Designing an antibody Fv against a Shouchella LytR/AlgR family response regulator

The target, a transcription factor or possibly one domain of it: MKIHVSKNRLFVIKRNQMVVISLNELLYIERIGSRSLIQTCTRMVEVNLSLKQISETLPNNFVRSHKSFIINKERIIEINTLNTNTVECVFEGDKSALLTKNNVDILFS

The starting Fv: VH: EVQLVESGGGLVQPGGSLRLSCAASGFSISSYSMHWVRQAPGKGLEWVASINPKKGSTYYADSVKGRFTISADTSKNTAYLQMNSLRAEDTAVYYCARLFTADDYYSYESYWGQGTLVTVSS VL: DIQMTQSPSSLSASVGDRVTITCRASQSIMNYLAWYQQKPGKAPKLLIYSTGLLASGVPSRFSGSRSGTDFTLTISSLQPEDFATYYCQQTLSYPLTFGEGTKVEIK

Modelled complex:
Amino acid sequence: MKIHVSKNRLFVIKRNQMVVISLNELLYIERIGSRSLIQTCTRMVEVNLSLKQISETLPNNFVRSHKSFIINKERIIEINTLNTNTVECVFEGDKSALLTKNNVDILFS
Amino acid sequence: EVQLVESGGGLVQPGGSLRLSCAASGFSISSYSMHWVRQAPGKGLEWVASINPKKGSTYYADSVKGRFTISADTSKNTAYLQMNSLRAEDTAVYYCARLFTADDYYSYESYWGQGTLVTVSS
Amino acid sequence: DIQMTQSPSSLSASVGDRVTITCRASQSIMNYLAWYQQKPGKAPKLLIYSTGLLASGVPSRFSGSRSGTDFTLTISSLQPEDFATYYCQQTLSYPLTFGEGTKVEIK
């Protein structure tokens, strides 16, 4: 499985298909076990790539917010405190990602 | 195949002590958090304790803090729950589990043992 | 601590019925919610993790969803083997609290 980014689209290239994802619609990517789950407004696409591998292909508005998340800073709706060390980044459709509190400034860069 | 087997349960007097074991196979406990969850007869599930081996941190329910100690021996691939100052309300089936949590996202599903019964009675 | 309020505490249903069980978290838990099935004398069995991801071997008649802090387990067409007690558990932060359980019984 390979990924490629071109003209604001993420291409997930499999043996017999190609899944095309608009980067504008990509909210965040979550690592669970050996899989990365790409979450958009309307769907979830599973890939067998690490967050590091995926991050290397993405433009600067996608940031590693937590050891298990990459977020699209441009799609955040609100930010809420969860506990002493983490905050919740809220996206449309009741979707959320973690951000480590010490890294909140990454959102302003 | 991931498998968890609890042992060490039994009958014990109030104020007594007991040590539970959770033998793991199919994975290394050095890589995953381990959890103890108990269920009193006819009651629901109650989380008891957790150990995160990568952080070296332990966590306890308020009901057991100061009395129970969770630990792990990676050479035996076994987690333990040392239970001291036992009370009647500690009577339960004790399960060990490996769970997906925000703290341990490497566990993408959960695995449970079959449980071991602890009865605290005079 | 995060409280998980599960409802109903019990329900009666017939084979083929759509069954819905809910859990409400006292604060945001994001998607960190699991659903378990438990039969008498057995360990809990994971059905759903991370709100809506099916565990291995779990039939597609089980689904999970979220609206804010309200979480729903749905069984689209109840089968004889689905009569059991169901628990939700928040998995965001310690203590890893469970709901009180929902017993699903044959009508």

Numbering runs sequentially along each chain, not by an antibody scheme. Binder residues are marked VH or VL, and unmarked residues belong to the target.

The site consists of strands and loops. At the start, CDR-H3 lies against R31, I32, G33, K67 and S68, while VL covers L82, E88, D94 and S96 to L98. All structures and binding effects here come from computation rather than measurement. Each step edits the parent sequence, meaning the best design so far.

Step 1. VL L92->Y gives a binder predicted to be far looser than the parent sequence. The CDR-L3 leucine rests against L82, and the tyrosine variant cannot be placed reliably on the target. The ring may be too bulky, but there are no contacts to confirm this. Leucine stays.

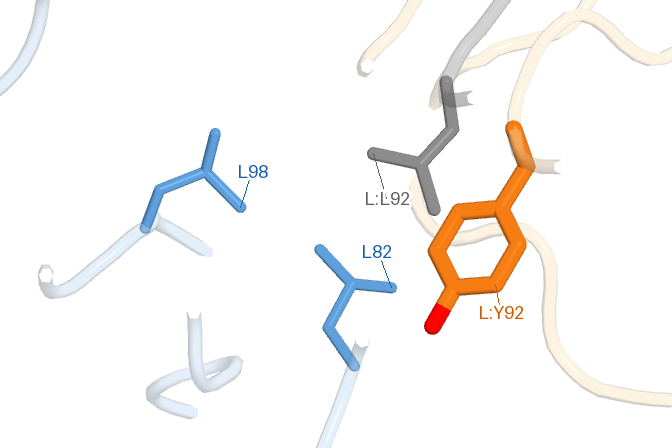
VL L92->Y beside L82 and L98, with the old side chain gray, the new one orange and target residues blue. In every panel, a dashed line is a polar contact in that particular model; the discussion ignores those that don't recur across predictions.

Step 2. The VH Y108->D variant is expected to bind more avidly than the parent sequence. The CDR-H3 tyrosine lies on I32 and G33, whereas aspartate only grazes G33. Reduced packing does not explain the gain, although an acid may suit a patch flanked by R31 and R35. The edit is kept.

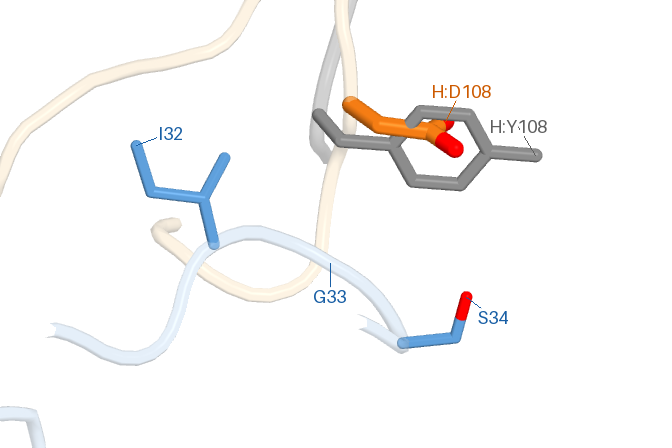
VH Y108->D beside I32, G33 and S34.

Step 3. VH Y106->L/VL S93->D, built from the new parent sequence, is predicted to be the stronger binder. In CDR-H3, a tyrosine that hardly reaches G33 becomes a leucine lying against R31. In CDR-L3, a serine with no steady partner becomes an aspartate hydrogen-bonded to N83. Either contact could help, and both edits are carried forward.

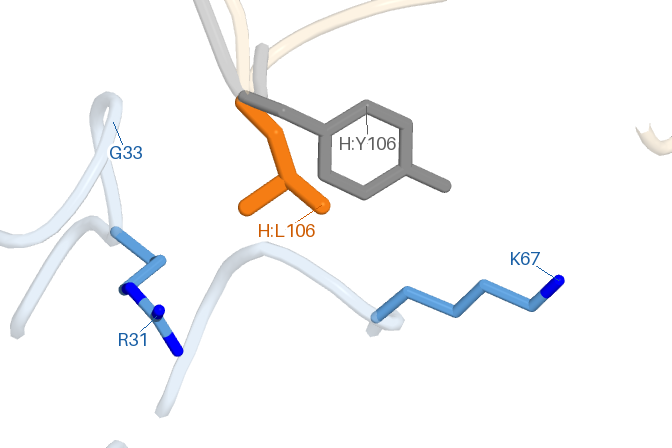
VH Y106->L beside R31, G33 and K67.

Step 4. With VH S31->D/VH A102->L/VL N31->H, the modelled binder may well hold the target less avidly. VH position 31, in CDR-H1, has no lasting contact before or after. VH L102 reaches L98, which alanine does not. In CDR-L1, an asparagine skimming Y28 becomes a histidine that presses on E30 and hydrogen-bonds to it, and VL Y32 also bonds to E30. These added contacts do not explain the loss, and the set is dropped.

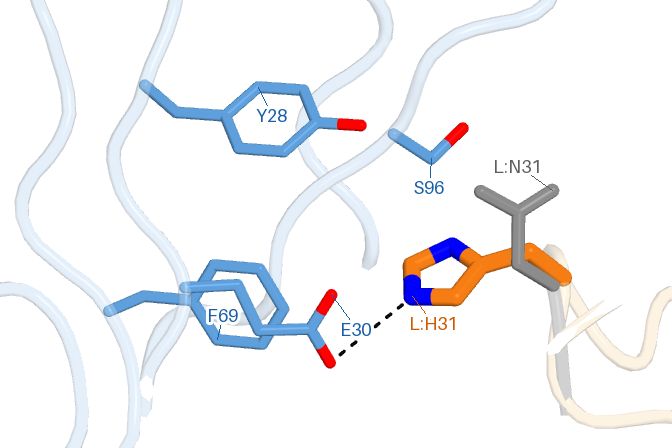
VL N31->H among Y28, E30, F69 and S96.

Step 5. VH F100->V/VL S28->R gives predicted binding on par with the parent sequence. Valine gives up the phenylalanine's contact with I32, which VL Y49 now touches. Arginine replaces the serine's hydrogen bond to E88 with salt bridges to E88 and D94. Gains and losses may cancel, and neither edit is kept.

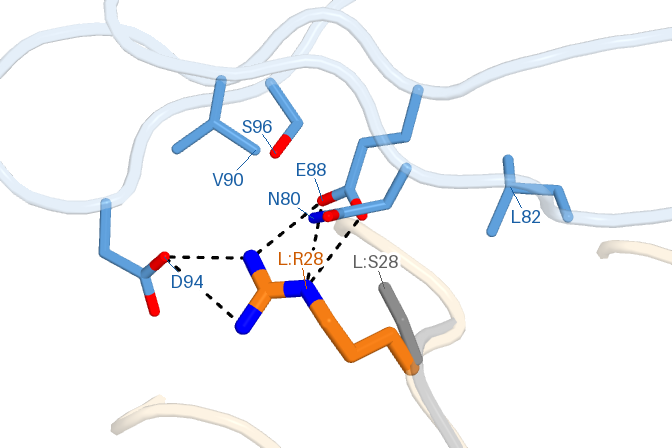
VL S28->R near L82, E88, D94 and S96.

Step 6. The VH S31->D/VH A102->L variant is expected to bind far less avidly than the parent sequence. The aspartate again finds no partner. Leucine meets L98, while VL Y32 leaves L98 and bonds to E30. The pair is dropped. Step 4 differs only by VL N31->H and loses less, so the histidine appears helpful in this setting.

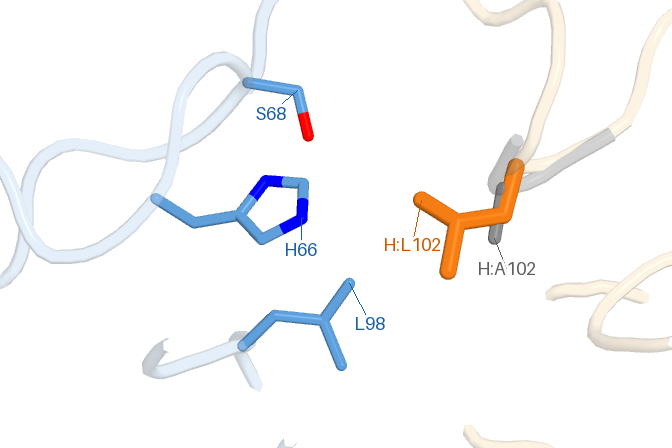
VH A102->L beside H66, S68 and L98.

Step 7. Built from the same parent sequence, VH S31->D/VH F100->P/VH A102->L is computed to be much the weaker binder. The aspartate remains unpaired, leucine reaches L98, and proline cedes I32 to VL Y49. Two hydrogen bonds disappear, from VL S28 to E88 and from the VL G68 backbone to D94, suggesting that VH edits can shift how VL sits. None is kept.

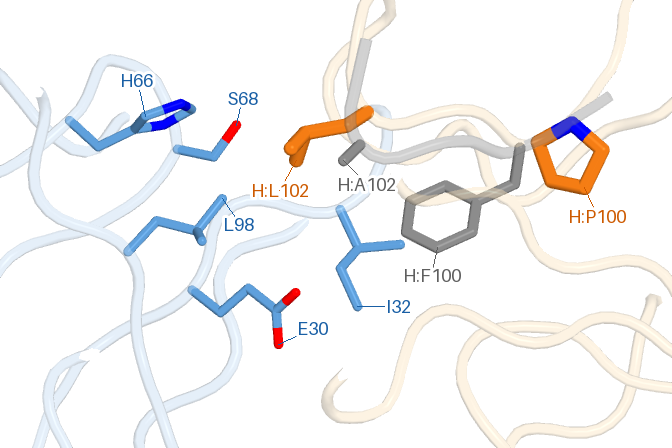
VH F100->P/VH A102->L with E30, I32, H66, S68 and L98.

Step 8. With VH F100->P alone, the modelled binder may well bind far less avidly. The ring's contact with I32 goes, as do the same two VL hydrogen bonds, despite a new bond from the VH D103 backbone to K67. Proline restricts the backbone and may reshape CDR-H3 in a way this parent sequence accommodates poorly. The edit is set aside.

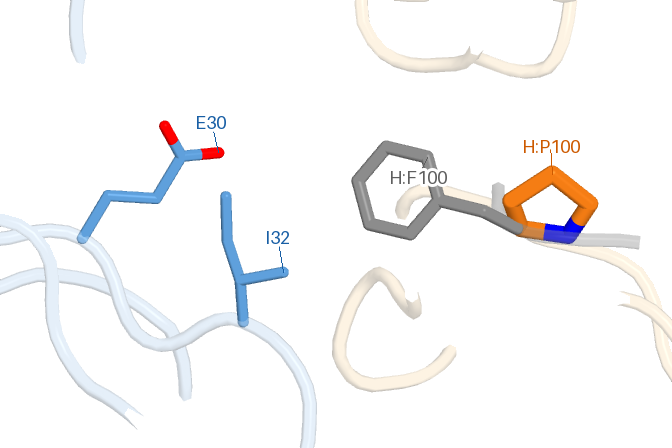
VH F100->P beside E30 and I32.

Step 9. VH F100->P/VH A102->L/VL N31->H gives a binder predicted to be tighter than the parent sequence. As before, proline leaves I32, leucine meets L98 and histidine bonds to E30. This time the two VL hydrogen bonds survive, VH D104 forms a salt bridge with K67, and VH L106 settles on I32. VH Y105 loses its backbone bond to G33, and VL Y32 leaves L98. Each edit has appeared in a losing variant, so the benefit seems to depend on the combination, perhaps through a reseated CDR-H3. All three are carried forward.

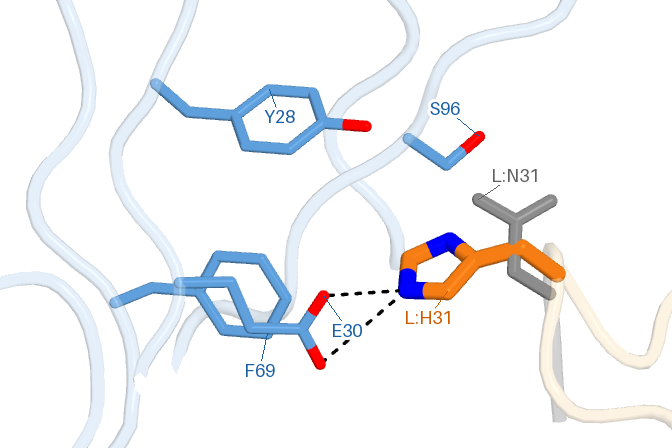
VL N31->H with Y28, E30, F69 and S96.

Step 10. The VH L106->D variant is expected to bind far less avidly than the new parent sequence. Leucine covers I32 and shares a backbone hydrogen bond with G33. Aspartate does neither, and the bridge from VH D104 to K67 also breaks. A charged group probably prefers water to the nonpolar I32, unsettling the loop. Leucine stays.

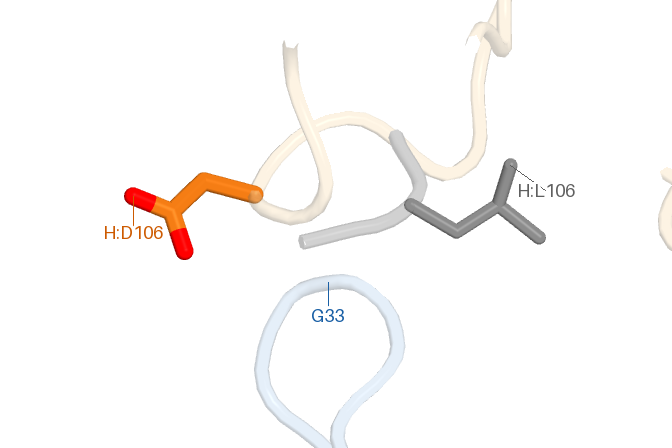
VH L106->D near G33, with the old binder laid onto the new pose.

Step 11. VH L106->D/VL M30->T, made from the parent sequence, is predicted to be much the weaker binder. Aspartate again abandons I32 and G33. The CDR-L1 methionine spans L82, E88, S96, A97 and L98, and the shorter threonine misses the last two. Since the aspartate is very costly alone, the threonine's share is unclear. Both are dropped.

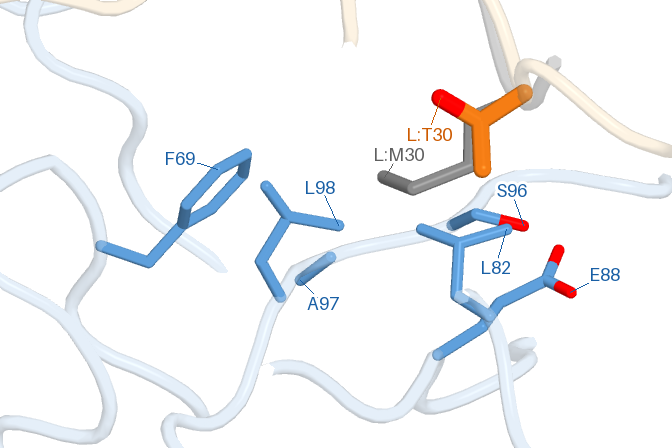
VL M30->T among F69, L82, E88, S96, A97 and L98.

Step 12. With VL L92->G, the modelled binder may well hold the target far less avidly. Glycine has no side chain to lay against L82, and the links from VH D104 to K67 and VL S28 to E88 also go. Together with step 1, this suggests that L82 suits a medium-sized aliphatic partner. Leucine is retained.

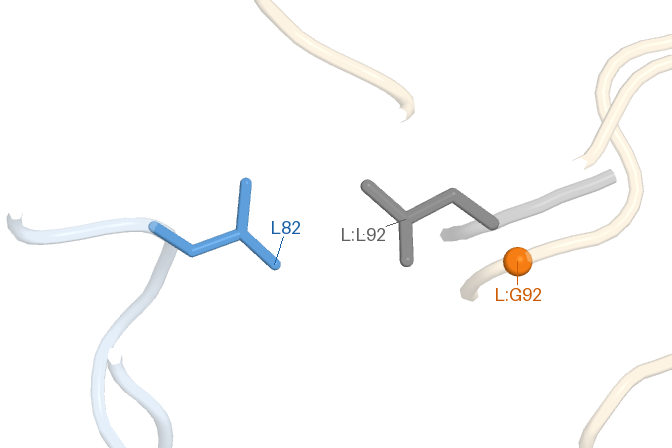
VL L92->G beside L82.

Step 13. VH L102->E gives a binder predicted to be looser than the parent sequence. Glutamate keeps the contact with L98, adding a salt bridge to K67 and a hydrogen bond to S68. However, VH D104 loses K67, VH L106 loses its bond to G33, and VH K54 approaches the similarly charged R31. The new acid seems to compete for an already paired lysine, and it is not kept.

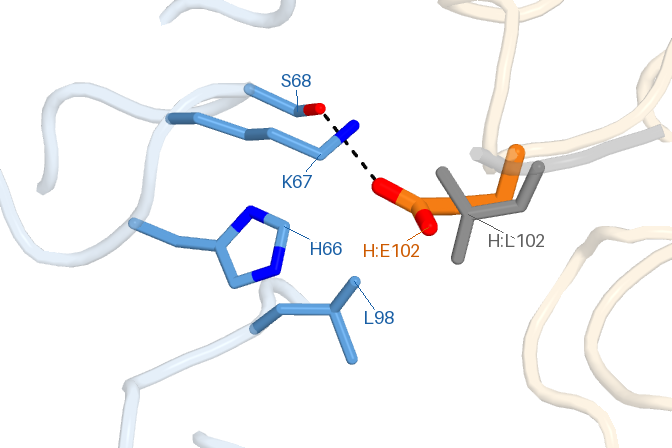
VH L102->E among H66, K67, S68 and L98.

Step 14. The VH D104->L/VL Y32->S variant is expected to bind far less avidly than the parent sequence. It removes both the acid paired with K67 and the ring that lies on E30 and hydrogen-bonds to it. No dependable bound structure emerges, and the two effects cannot be separated. Both edits are dropped.

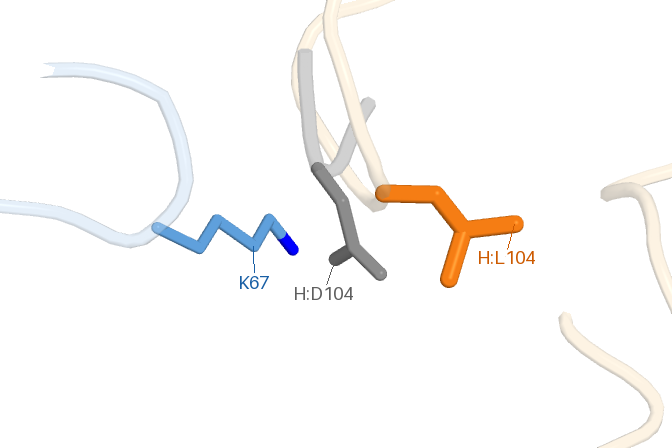
VH D104->L beside K67.

Step 15. Built from the parent sequence, VH Y105->D/VL Y49->F is computed to be much the weaker binder. VH Y105 covers R31 and G33 and hydrogen-bonds to R31. Aspartate instead pairs with K67, which VH D104 loses. In the VL framework, phenylalanine touches I32 but lacks the tyrosine's hydroxyl and its bond to R35, and VL L53 leaves M44. Either edit could be responsible, and neither is kept.

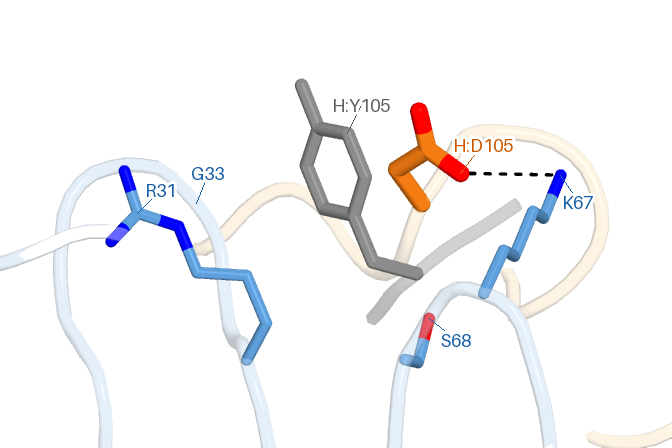
VH Y105->D among R31, G33, K67 and S68.

Step 16. With VH Y105->E/VL Y32->K/VL Y49->Q, the modelled binder may well bind far less avidly. Glutamate trades R31 for contact with K67 and a backbone bond to G33, while VH L106 loses both G33 and I32. Lysine replaces the ring on E30 with a salt bridge, and glutamine gives up R35, merely brushing I32. A new charge pair apparently cannot make up for three tyrosines, and the set is dropped.

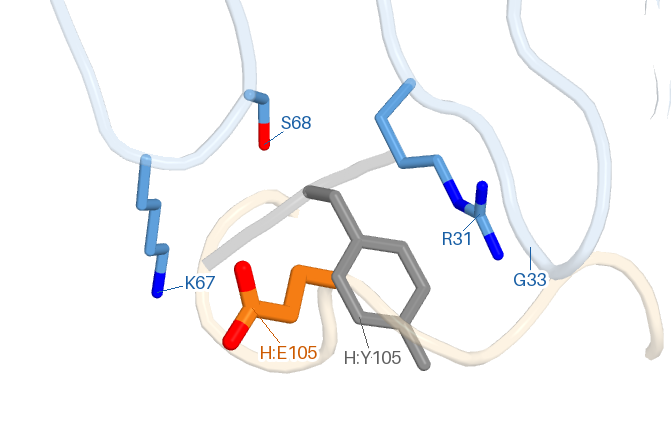
VH Y105->E among R31, G33, K67 and S68.

The best design is that of step 9, predicted to bind far better than the start. It carries VH F100->P/VH A102->L/VH Y106->L/VH Y108->D/VL N31->H/VL S93->D.

Its sequence: VH: EVQLVESGGGLVQPGGSLRLSCAASGFSISSYSMHWVRQAPGKGLEWVASINPKKGSTYYADSVKGRFTISADTSKNTAYLQMNSLRAEDTAVYYCARLPTLDDYLSDESYWGQGTLVTVSS VL: DIQMTQSPSSLSASVGDRVTITCRASQSIMHYLAWYQQKPGKAPKLLIYSTGLLASGVPSRFSGSRSGTDFTLTISSLQPEDFATYYCQQTLDYPLTFGEGTKVEIK

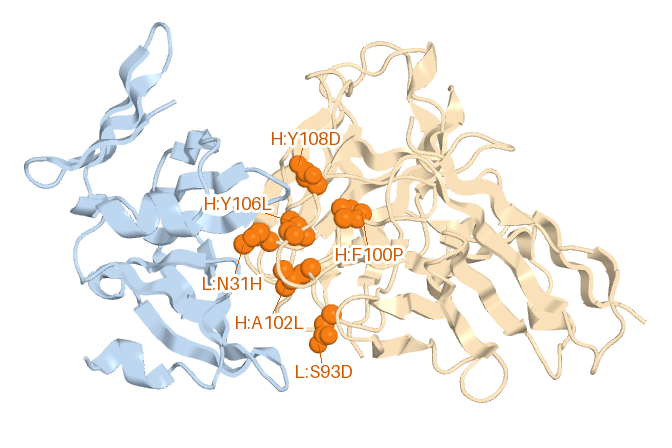
The final complex, with the target pale blue, the binder pale orange and side chains that differ from the start as orange spheres.

The predictions favor aliphatic side chains on this target's nonpolar spots: VH L106 on I32, VL L92 on L82, VH L102 on L98, and VL M30 reaching from L82 to L98. Around these, they favor acids with separate partners: VH D104 with K67, VL D93 with N83, and VH D108, which bridges to R35 in the final design. Hydrogen-bonding rings suit the charged surface, with VH Y105 at R31, VL Y49 at R35, and VL H31 and VL Y32 at E30, although those tyrosines are replaced only in combined edits. VL S28, VL R66 and VL G68 add hydrogen bonds at E88 and D94.

The predictions disfavor tyrosine or glycine at VL position 92, aspartate at VH position 106, and extra acids that compete with VH D104 for K67. They support VH P100 and VH L102 only together and alongside VL H31, so those three are best treated as a unit.